# A helical minibinder against an ArpU family regulator

A helical tyrosine is the landmark of our site on the ArpU family phage transcriptional regulator from Alicyclobacillus. Its ring offers a packing surface and its hydroxyl a hydrogen-bonding partner.

Target sequence: MQLDLGLRKIDKTRTRQMVREYFRLYRYRKRLLEADLEERPAERRPLPGYEHAADPRTIRAPGYDGSRIPHLPPDIDEDPRDRERRRFCREVERAVDALPEYQAAIIRKLYMEHEPSPLHPAPTDLQVWRELYGDGWYVSERYYESQKAQAIFRLAETWGITQYVE

Starting binder, 70 residues: SEAVYNALIRAHDAAEEVLFALEDEYGDLDYSDEQQARLDAVAEIIETLSRIIKRLSREHPEWAERRRQQ

Predicted complex (target, then binder):
């Protein structure tokens, strides 16, 4: 058996899916932080929701190790989960900000500015391209697809989630 | 002038063709640092031209309308 240093071709479809899930986690955690900002942290009681919902653990991956949240007395220190959520969200935002300007604009509109729901699905590429074109990026659809692919790969490499064809 | 505007659009389109040719030559998205720098340089040219075209389109909506009709 020989180690294949060219390894495998990038599985673009699966890599895009992993990046999409990463941004789904980002949007979820961002919304939690925004809700906490509008309310004092001491006004929250995480126990009831945590015991019956998917675990609110931290970090980008499932397989959560729960932080201790039950019945702690009100603590002026920030909830450790909120600290980790904030760190994660800042890291995602920083990675997107480091992209070339048009690539960052694509990613923000496609994955970060909307919360998809069954009644309001995620924006399509055509919608995002048209919106950016209207904002003043007078580029072709093919250029949009090129820059989107580069952005997704750069983010996947940054986060170590690139997928390969086996 | 409108002739300059139309020439900028042609220059922008040619720059996109250069980008696509480089991508075809380089293959997979796992570009070397040198390949990525070349792609980035061409992309910067494309986006600079796009900004100039945007400004002229705002200042001269009639030129932009004629372009859309083509």

That tyrosine is target Y143, and binder helices 1 and 2 both lie against it. All structures here are modelled, and all effects on binding are predicted from them rather than measured. Each mutant is made from the best design so far, the incumbent, and only improvements are carried forward.

## L29Y

Binder L29, in the loop between these helices, rests against target K12, A149, Q150 and F153. With the starting design as the baseline, L29Y leaves predicted affinity about level. Tyrosine keeps all those partners but Q150, so a ring seems an adequate substitute for leucine.

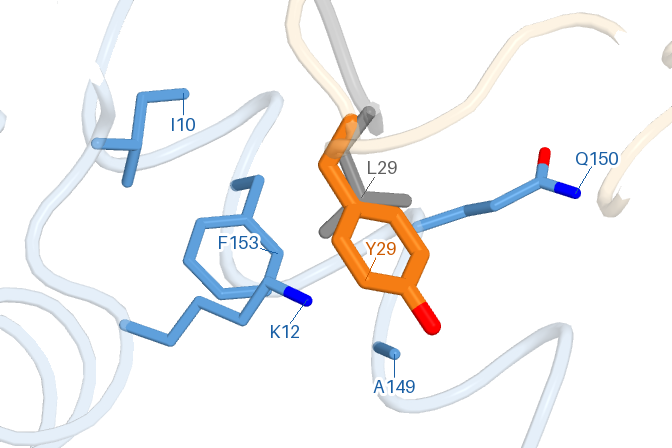
L29Y near target K12, A149 and F153, with the old side chain gray, the new one orange and target residues blue. Only one of the repeated predictions is pictured each time, with dashes for its possible hydrogen bonds; the text counts only contacts that most of the models share.

## D24E/S50R

Binder D24 in helix 1 grazes target R142, while S50 in helix 2 hydrogen-bonds to the backbone of target G136 and Y138. As I read the prediction, D24E/S50R is a large loss for binding. E24 has no lasting contact, and R50 lies against target Y138 and V139 without serine's bonds. Binder H12 and K54 also lose their bonds to the target backbone. Arginine may crowd this target loop, though the replacements are not separated.

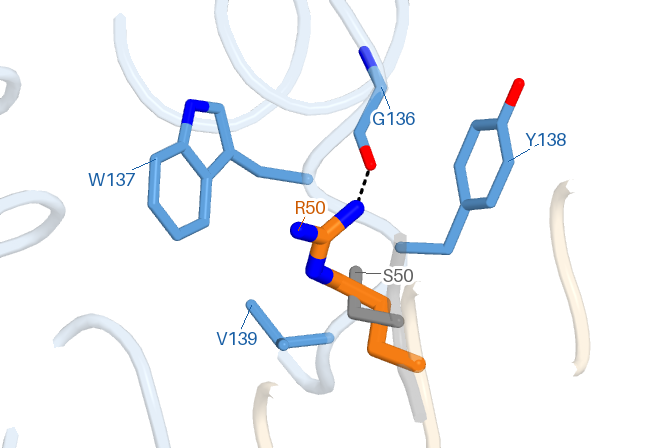
S50R beside target G136, W137, Y138 and V139.

## D40A

Binder D40 in helix 2 forms a salt bridge with target R154. The binder bearing D40A is predicted to engage the target about as tightly as the incumbent does. The bridge goes, as do the contacts of binder Q36, but a new bridge from binder D24 to target R142 may compensate.

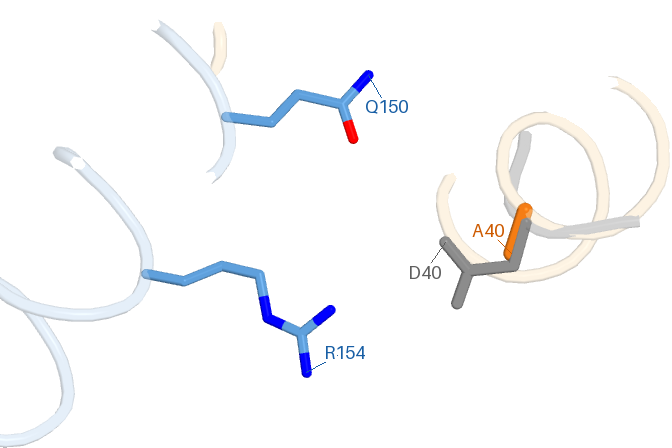
D40A near target Q150 and R154.

## L29Y/Y31N

Binder loop residues L29 and Y31 both touch target Q150, and L29 also meets target K12, A149 and F153. Relative to the incumbent, L29Y/Y31N lowers predicted affinity. Y29 only brushes target I10, and N31 finds no steady partner. Since L29Y alone is tolerated, Y31N probably unsettles the loop, at least in this pairing.

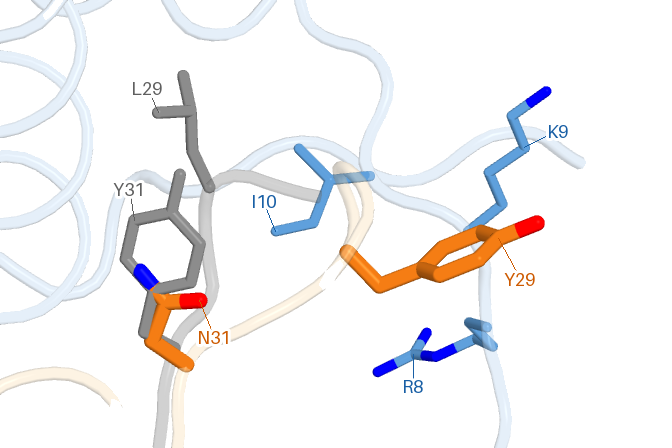
L29Y/Y31N near target R8, K9 and I10, with the old binder laid onto the new pose.

## E16D/L29A

Binder E16 in helix 1 hydrogen-bonds to the backbone and side chain of target S140 and leans on target Y143. Binder L29 covers the patch around target F153. I read E16D/L29A as a large predicted loss for binding. D16 keeps only the side-chain bond, and A29 leaves the patch as the binder loop rearranges. Both side chains may be too short, but we cannot divide the blame.

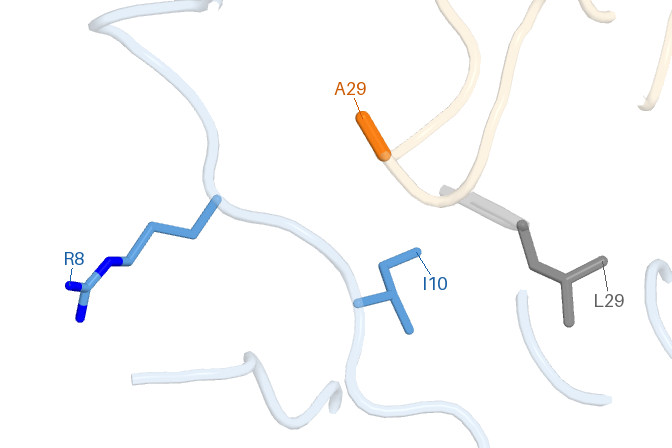
L29A near target R8 and I10, with the old binder laid onto the new pose.

## L19N

Binder L19 in helix 1 lies against target Y143. The binder bearing L19N is predicted to engage the target more tightly, and it becomes the incumbent. Asparagine keeps the ring contact and adds hydrogen bonds to target S146 and Q150. Its amide probably satisfies polar neighbours that leucine cannot, although contacts also shift elsewhere, notably at binder E47.

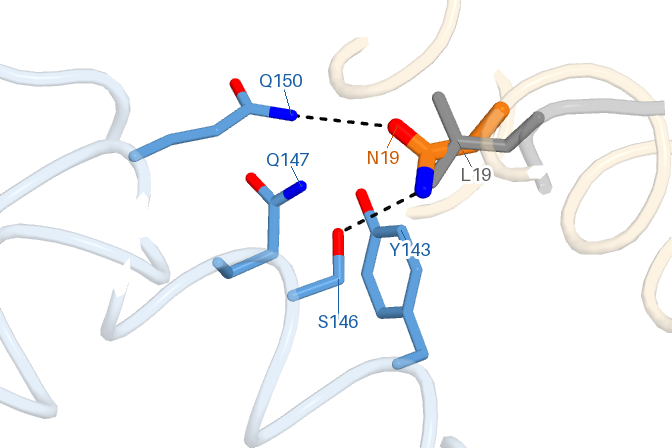
L19N among target Y143, S146, Q147 and Q150.

## L29Y with N19 present

Binder L29 now touches target K12, A149 and F153. Against the new incumbent, L29Y keeps predicted affinity near baseline. Tyrosine takes over the same partners, again suggesting that either large side chain can cover this patch.

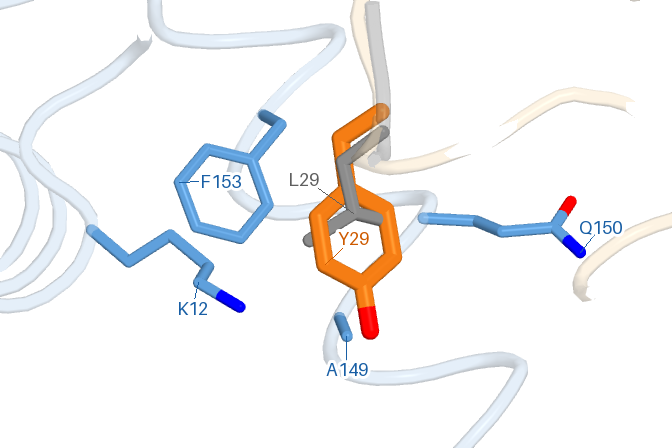
L29Y beside target K12, A149, Q150 and F153.

## I46V

Binder I46 in helix 2 sits against target Y143. The way I see it, I46V is a non-event for predicted binding. Valine still reaches the ring, so isoleucine's extra carbon appears dispensable.

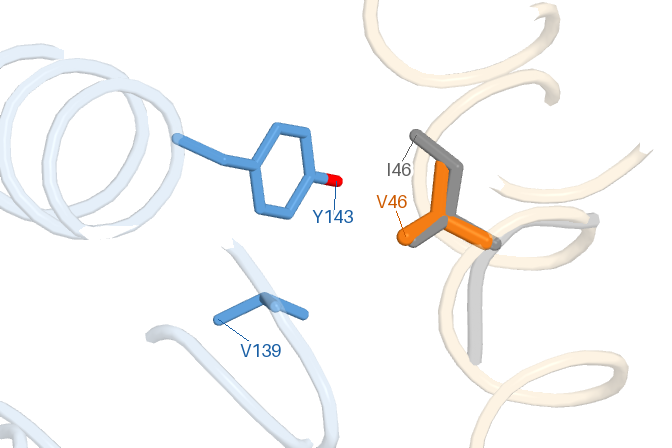
I46V beside target V139 and Y143.

## S50G/K54S

In helix 2, binder S50 now only skims target G136, Y138 and V139, while binder K54 touches target G136 and bonds to the backbone of target D135. The binder bearing S50G/K54S is expected to hold the target more tightly than the incumbent, and both replacements join L19N.

G50 makes only glancing contact, and S54 stays against target G136 without lysine's bond. Elsewhere, binder E47 moves away from the like charge of target E101 and regains a hydrogen bond to target Y143. Smaller residues may let the helix settle better, but neither can be credited alone.

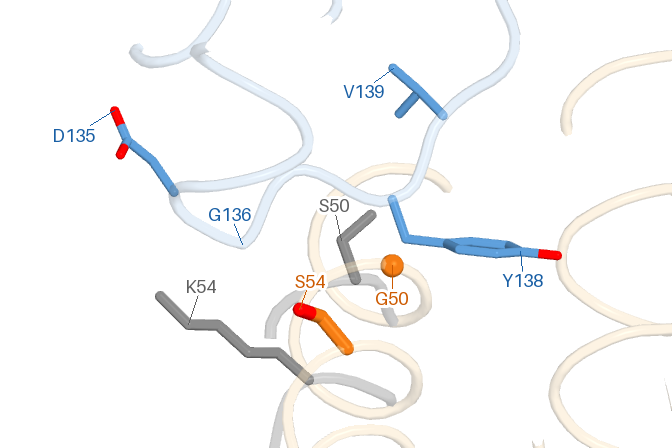
S50G/K54S beside target D135, G136, Y138 and V139.

## A43I

Binder A43 in helix 2 lightly contacts target Y143 and Q147. With the incumbent as the baseline, A43I lowers computed affinity. Isoleucine presses on target Q147, while binder Q36 loses its bond to target Q150 and binder E47 its packing against target Y143. A branched hydrocarbon may fit this polar spot poorly.

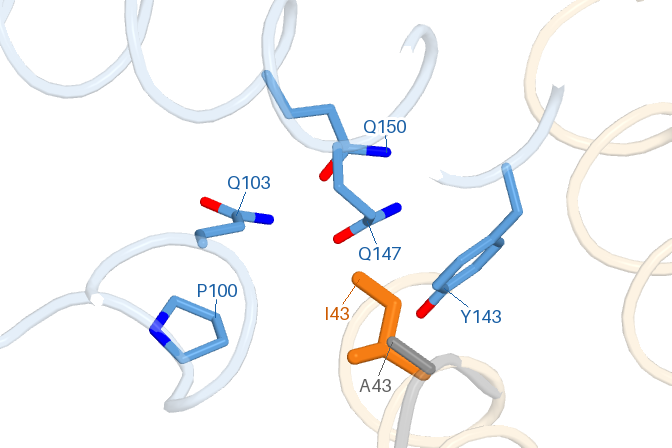
A43I near target Q103, Y143, Q147 and Q150.

## E16M/E47L

Binder E16 bonds to target S140. Binder E47, in helix 2, lies against target Y102, W137 and Y143, hydrogen-bonding to the last. To my eye, E16M/E47L is a loss for predicted binding. M16 touches target S140 and Y143, and L47 touches target Y102 and W137, but neither forms hydrogen bonds. From this mutant alone, either could be responsible.

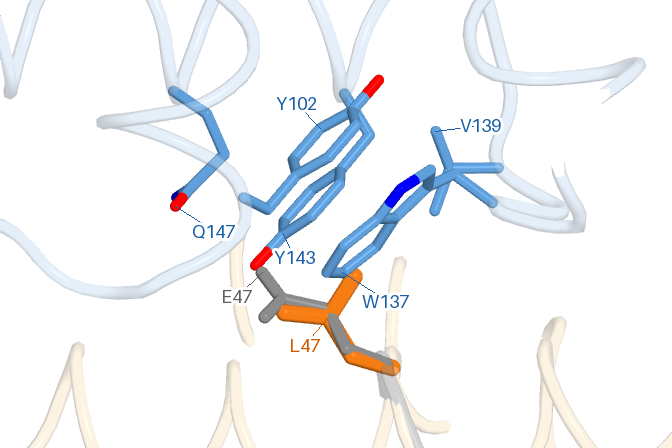
E47L near target Y102, W137 and Y143.

## E47A

Binder E47 starts among those same aromatic residues. The binder bearing E47A is predicted to engage the target about as tightly as the incumbent. Alanine merely grazes target W137, so glutamate's contacts seem to bring little net benefit, perhaps because burying a charge has a cost.

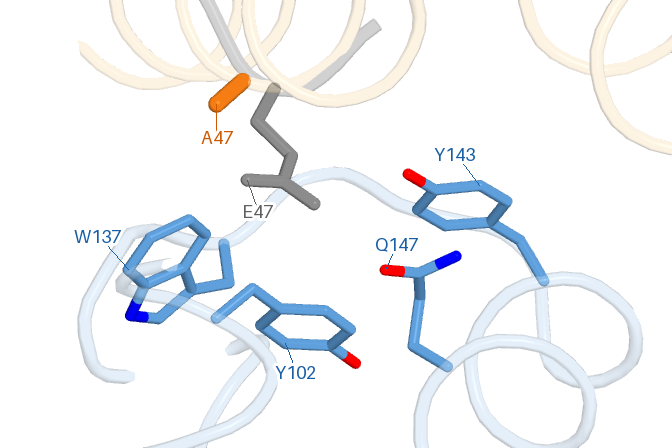
E47A near target Y102, W137 and Y143.

## E16K

Binder E16 holds target S140 by both backbone and side chain. Compared with the incumbent, E16K sharply lowers predicted affinity. No reliable binding pose emerges, so we cannot describe new contacts. A likely cause is that lysine reverses the charge and cannot accept hydrogen bonds as a carboxylate does.

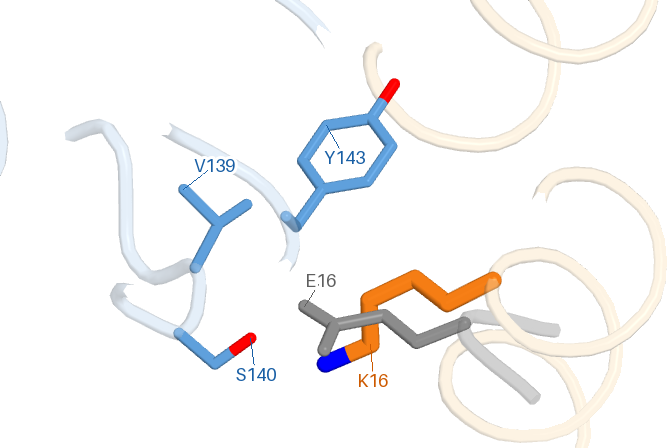
E16K with target V139, S140 and Y143.

## A43N

Binder A43 is just within reach of target Y143 and Q147. I take A43N to be a non-event for modelled binding. Asparagine hydrogen-bonds to both and rests on the ring. It seems to suit this spot better than isoleucine, but its bonds may only repay the cost of shedding water.

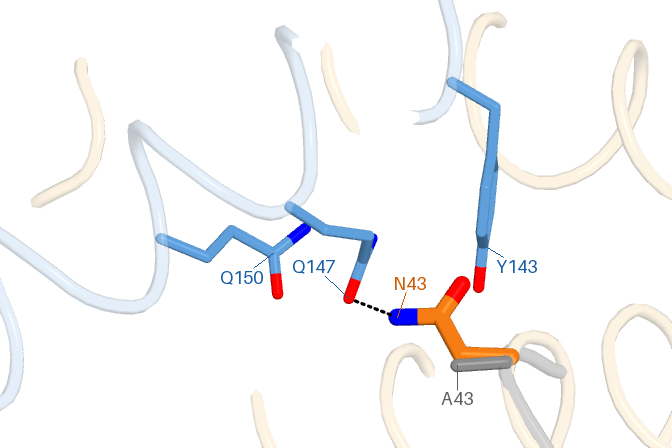
A43N beside target Y143, Q147 and Q150.

## E47L

Binder E47 contacts target Y102, W137 and Y143. The binder bearing E47L alone is expected to bind about as tightly as the incumbent. Leucine keeps the first two partners and gives up the third. This tolerance points to E16M as the likely source of the loss in E16M/E47L.

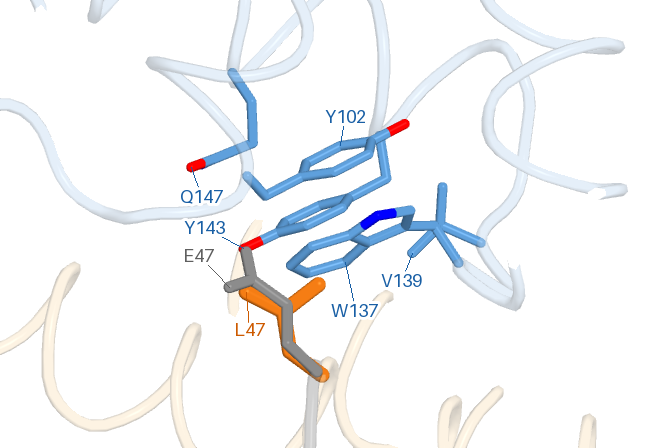
E47L among target Y102, W137, V139 and Y143.

## D13W/E16W

In helix 1, binder D13 has no steady partner, whereas E16 engages target S140 and Y143. Against the incumbent, D13W/E16W greatly lowers predicted affinity. The mutant cannot be placed on the target with confidence. Losing the carboxylate at 16 is a plausible cause, though D13W may contribute.

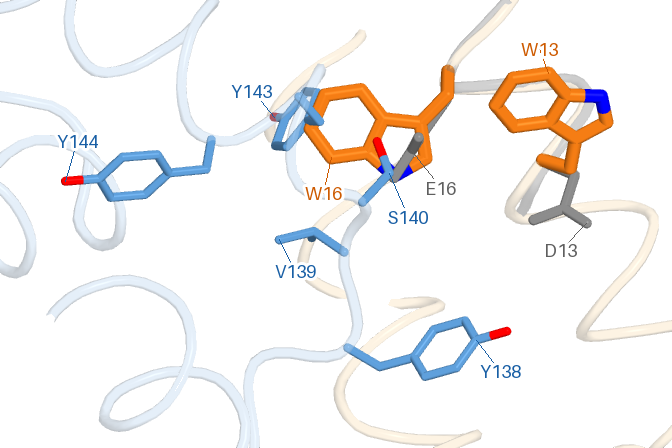
D13W/E16W laid onto the earlier design's pose, near target Y138, S140 and Y143.

## D28Q

Binder loop residue D28 forms a salt bridge with target K12. As I see it, D28Q makes little difference to predicted binding. Glutamine only brushes target R8, K9 and I10. The bridge probably adds little, as is common where water competes for charges.

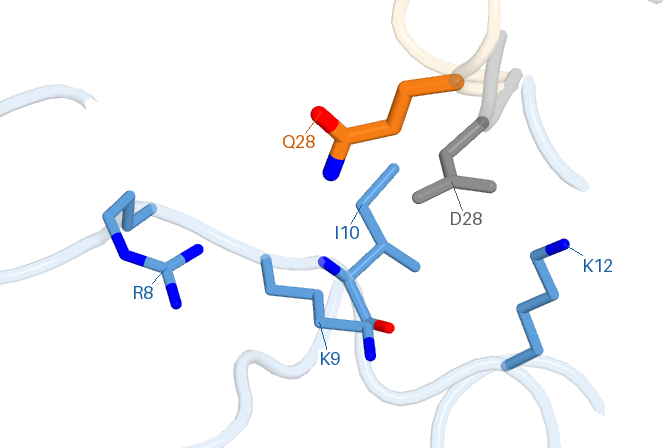
D28Q near target R8, K9, I10 and K12.

## E16L/D28P

Binder E16 bonds to target S140, and binder D28 pairs with target K12. The binder bearing E16L/D28P is predicted to engage the target far less tightly than the incumbent. L16 keeps only target Y143, and P28 scarcely reaches target K12. Binder H12 and N19 also lose hydrogen bonds. The result fits the other losses at 16, although proline may also distort the loop.

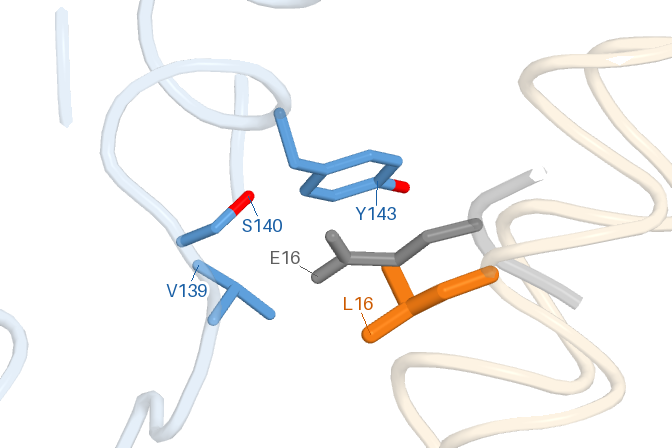
E16L beside target V139, S140 and Y143.

## Q36L

Binder Q36 in helix 2 hydrogen-bonds to target Q150 and lies against target R154. With the incumbent as the reference, Q36L keeps predicted affinity near baseline. Leucine retains only a faint contact with target R154, suggesting that glutamine's interactions are dispensable.

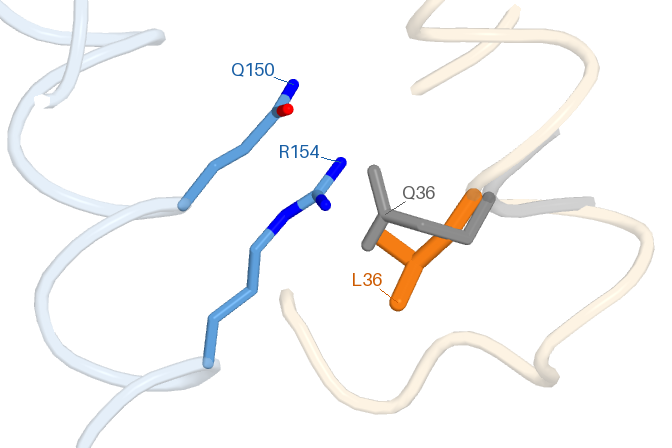
Q36L near target Q150 and R154.

## What the target wants

The best design carries L19N/S50G/K54S. It is predicted to bind better than the start, with a confidently modelled interface.

Final sequence: SEAVYNALIRAHDAAEEVNFALEDEYGDLDYSDEQQARLDAVAEIIETLGRIISRLSREHPEWAERRRQQ

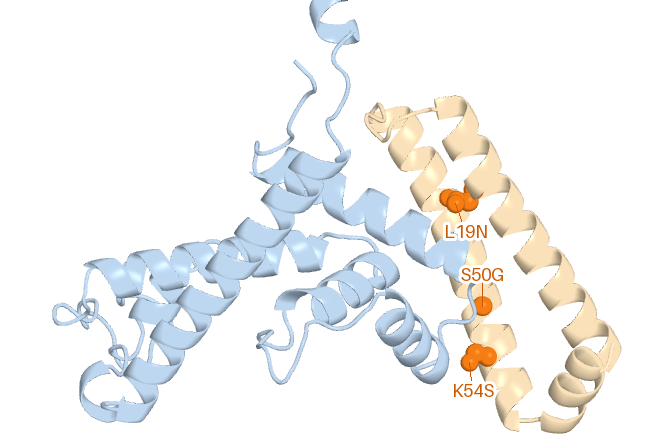
The final complex, with the target pale blue, the binder pale orange and the side chains changed by L19N/S50G/K54S as orange spheres.

The predictions favor a binder that surrounds target Y143 and satisfies the polar groups nearby. The clearest preference is glutamate at binder position 16, bonded to target S140: every mutant lacking it fares worse. Position 19 favors asparagine, which touches the ring while bonding to target S146. Binder H12, F20, E23 and I53 also line the interface, but their preferences are untested.

In the binder loop, the predictions favor leucine or tyrosine at 29 with Y31 retained. In helix 2, they favor glycine at 50 together with serine at 54. Binder positions 28, 36, 40, 46 and 47 each tolerate the single replacements tried, even where a salt bridge or hydrogen bond disappears.

The predictions argue against replacing binder E16 and against isoleucine at 43, where alanine or asparagine serves. Arginine at 50, alanine at 29 and asparagine at 31 are also suspect, though that evidence comes only from paired replacements.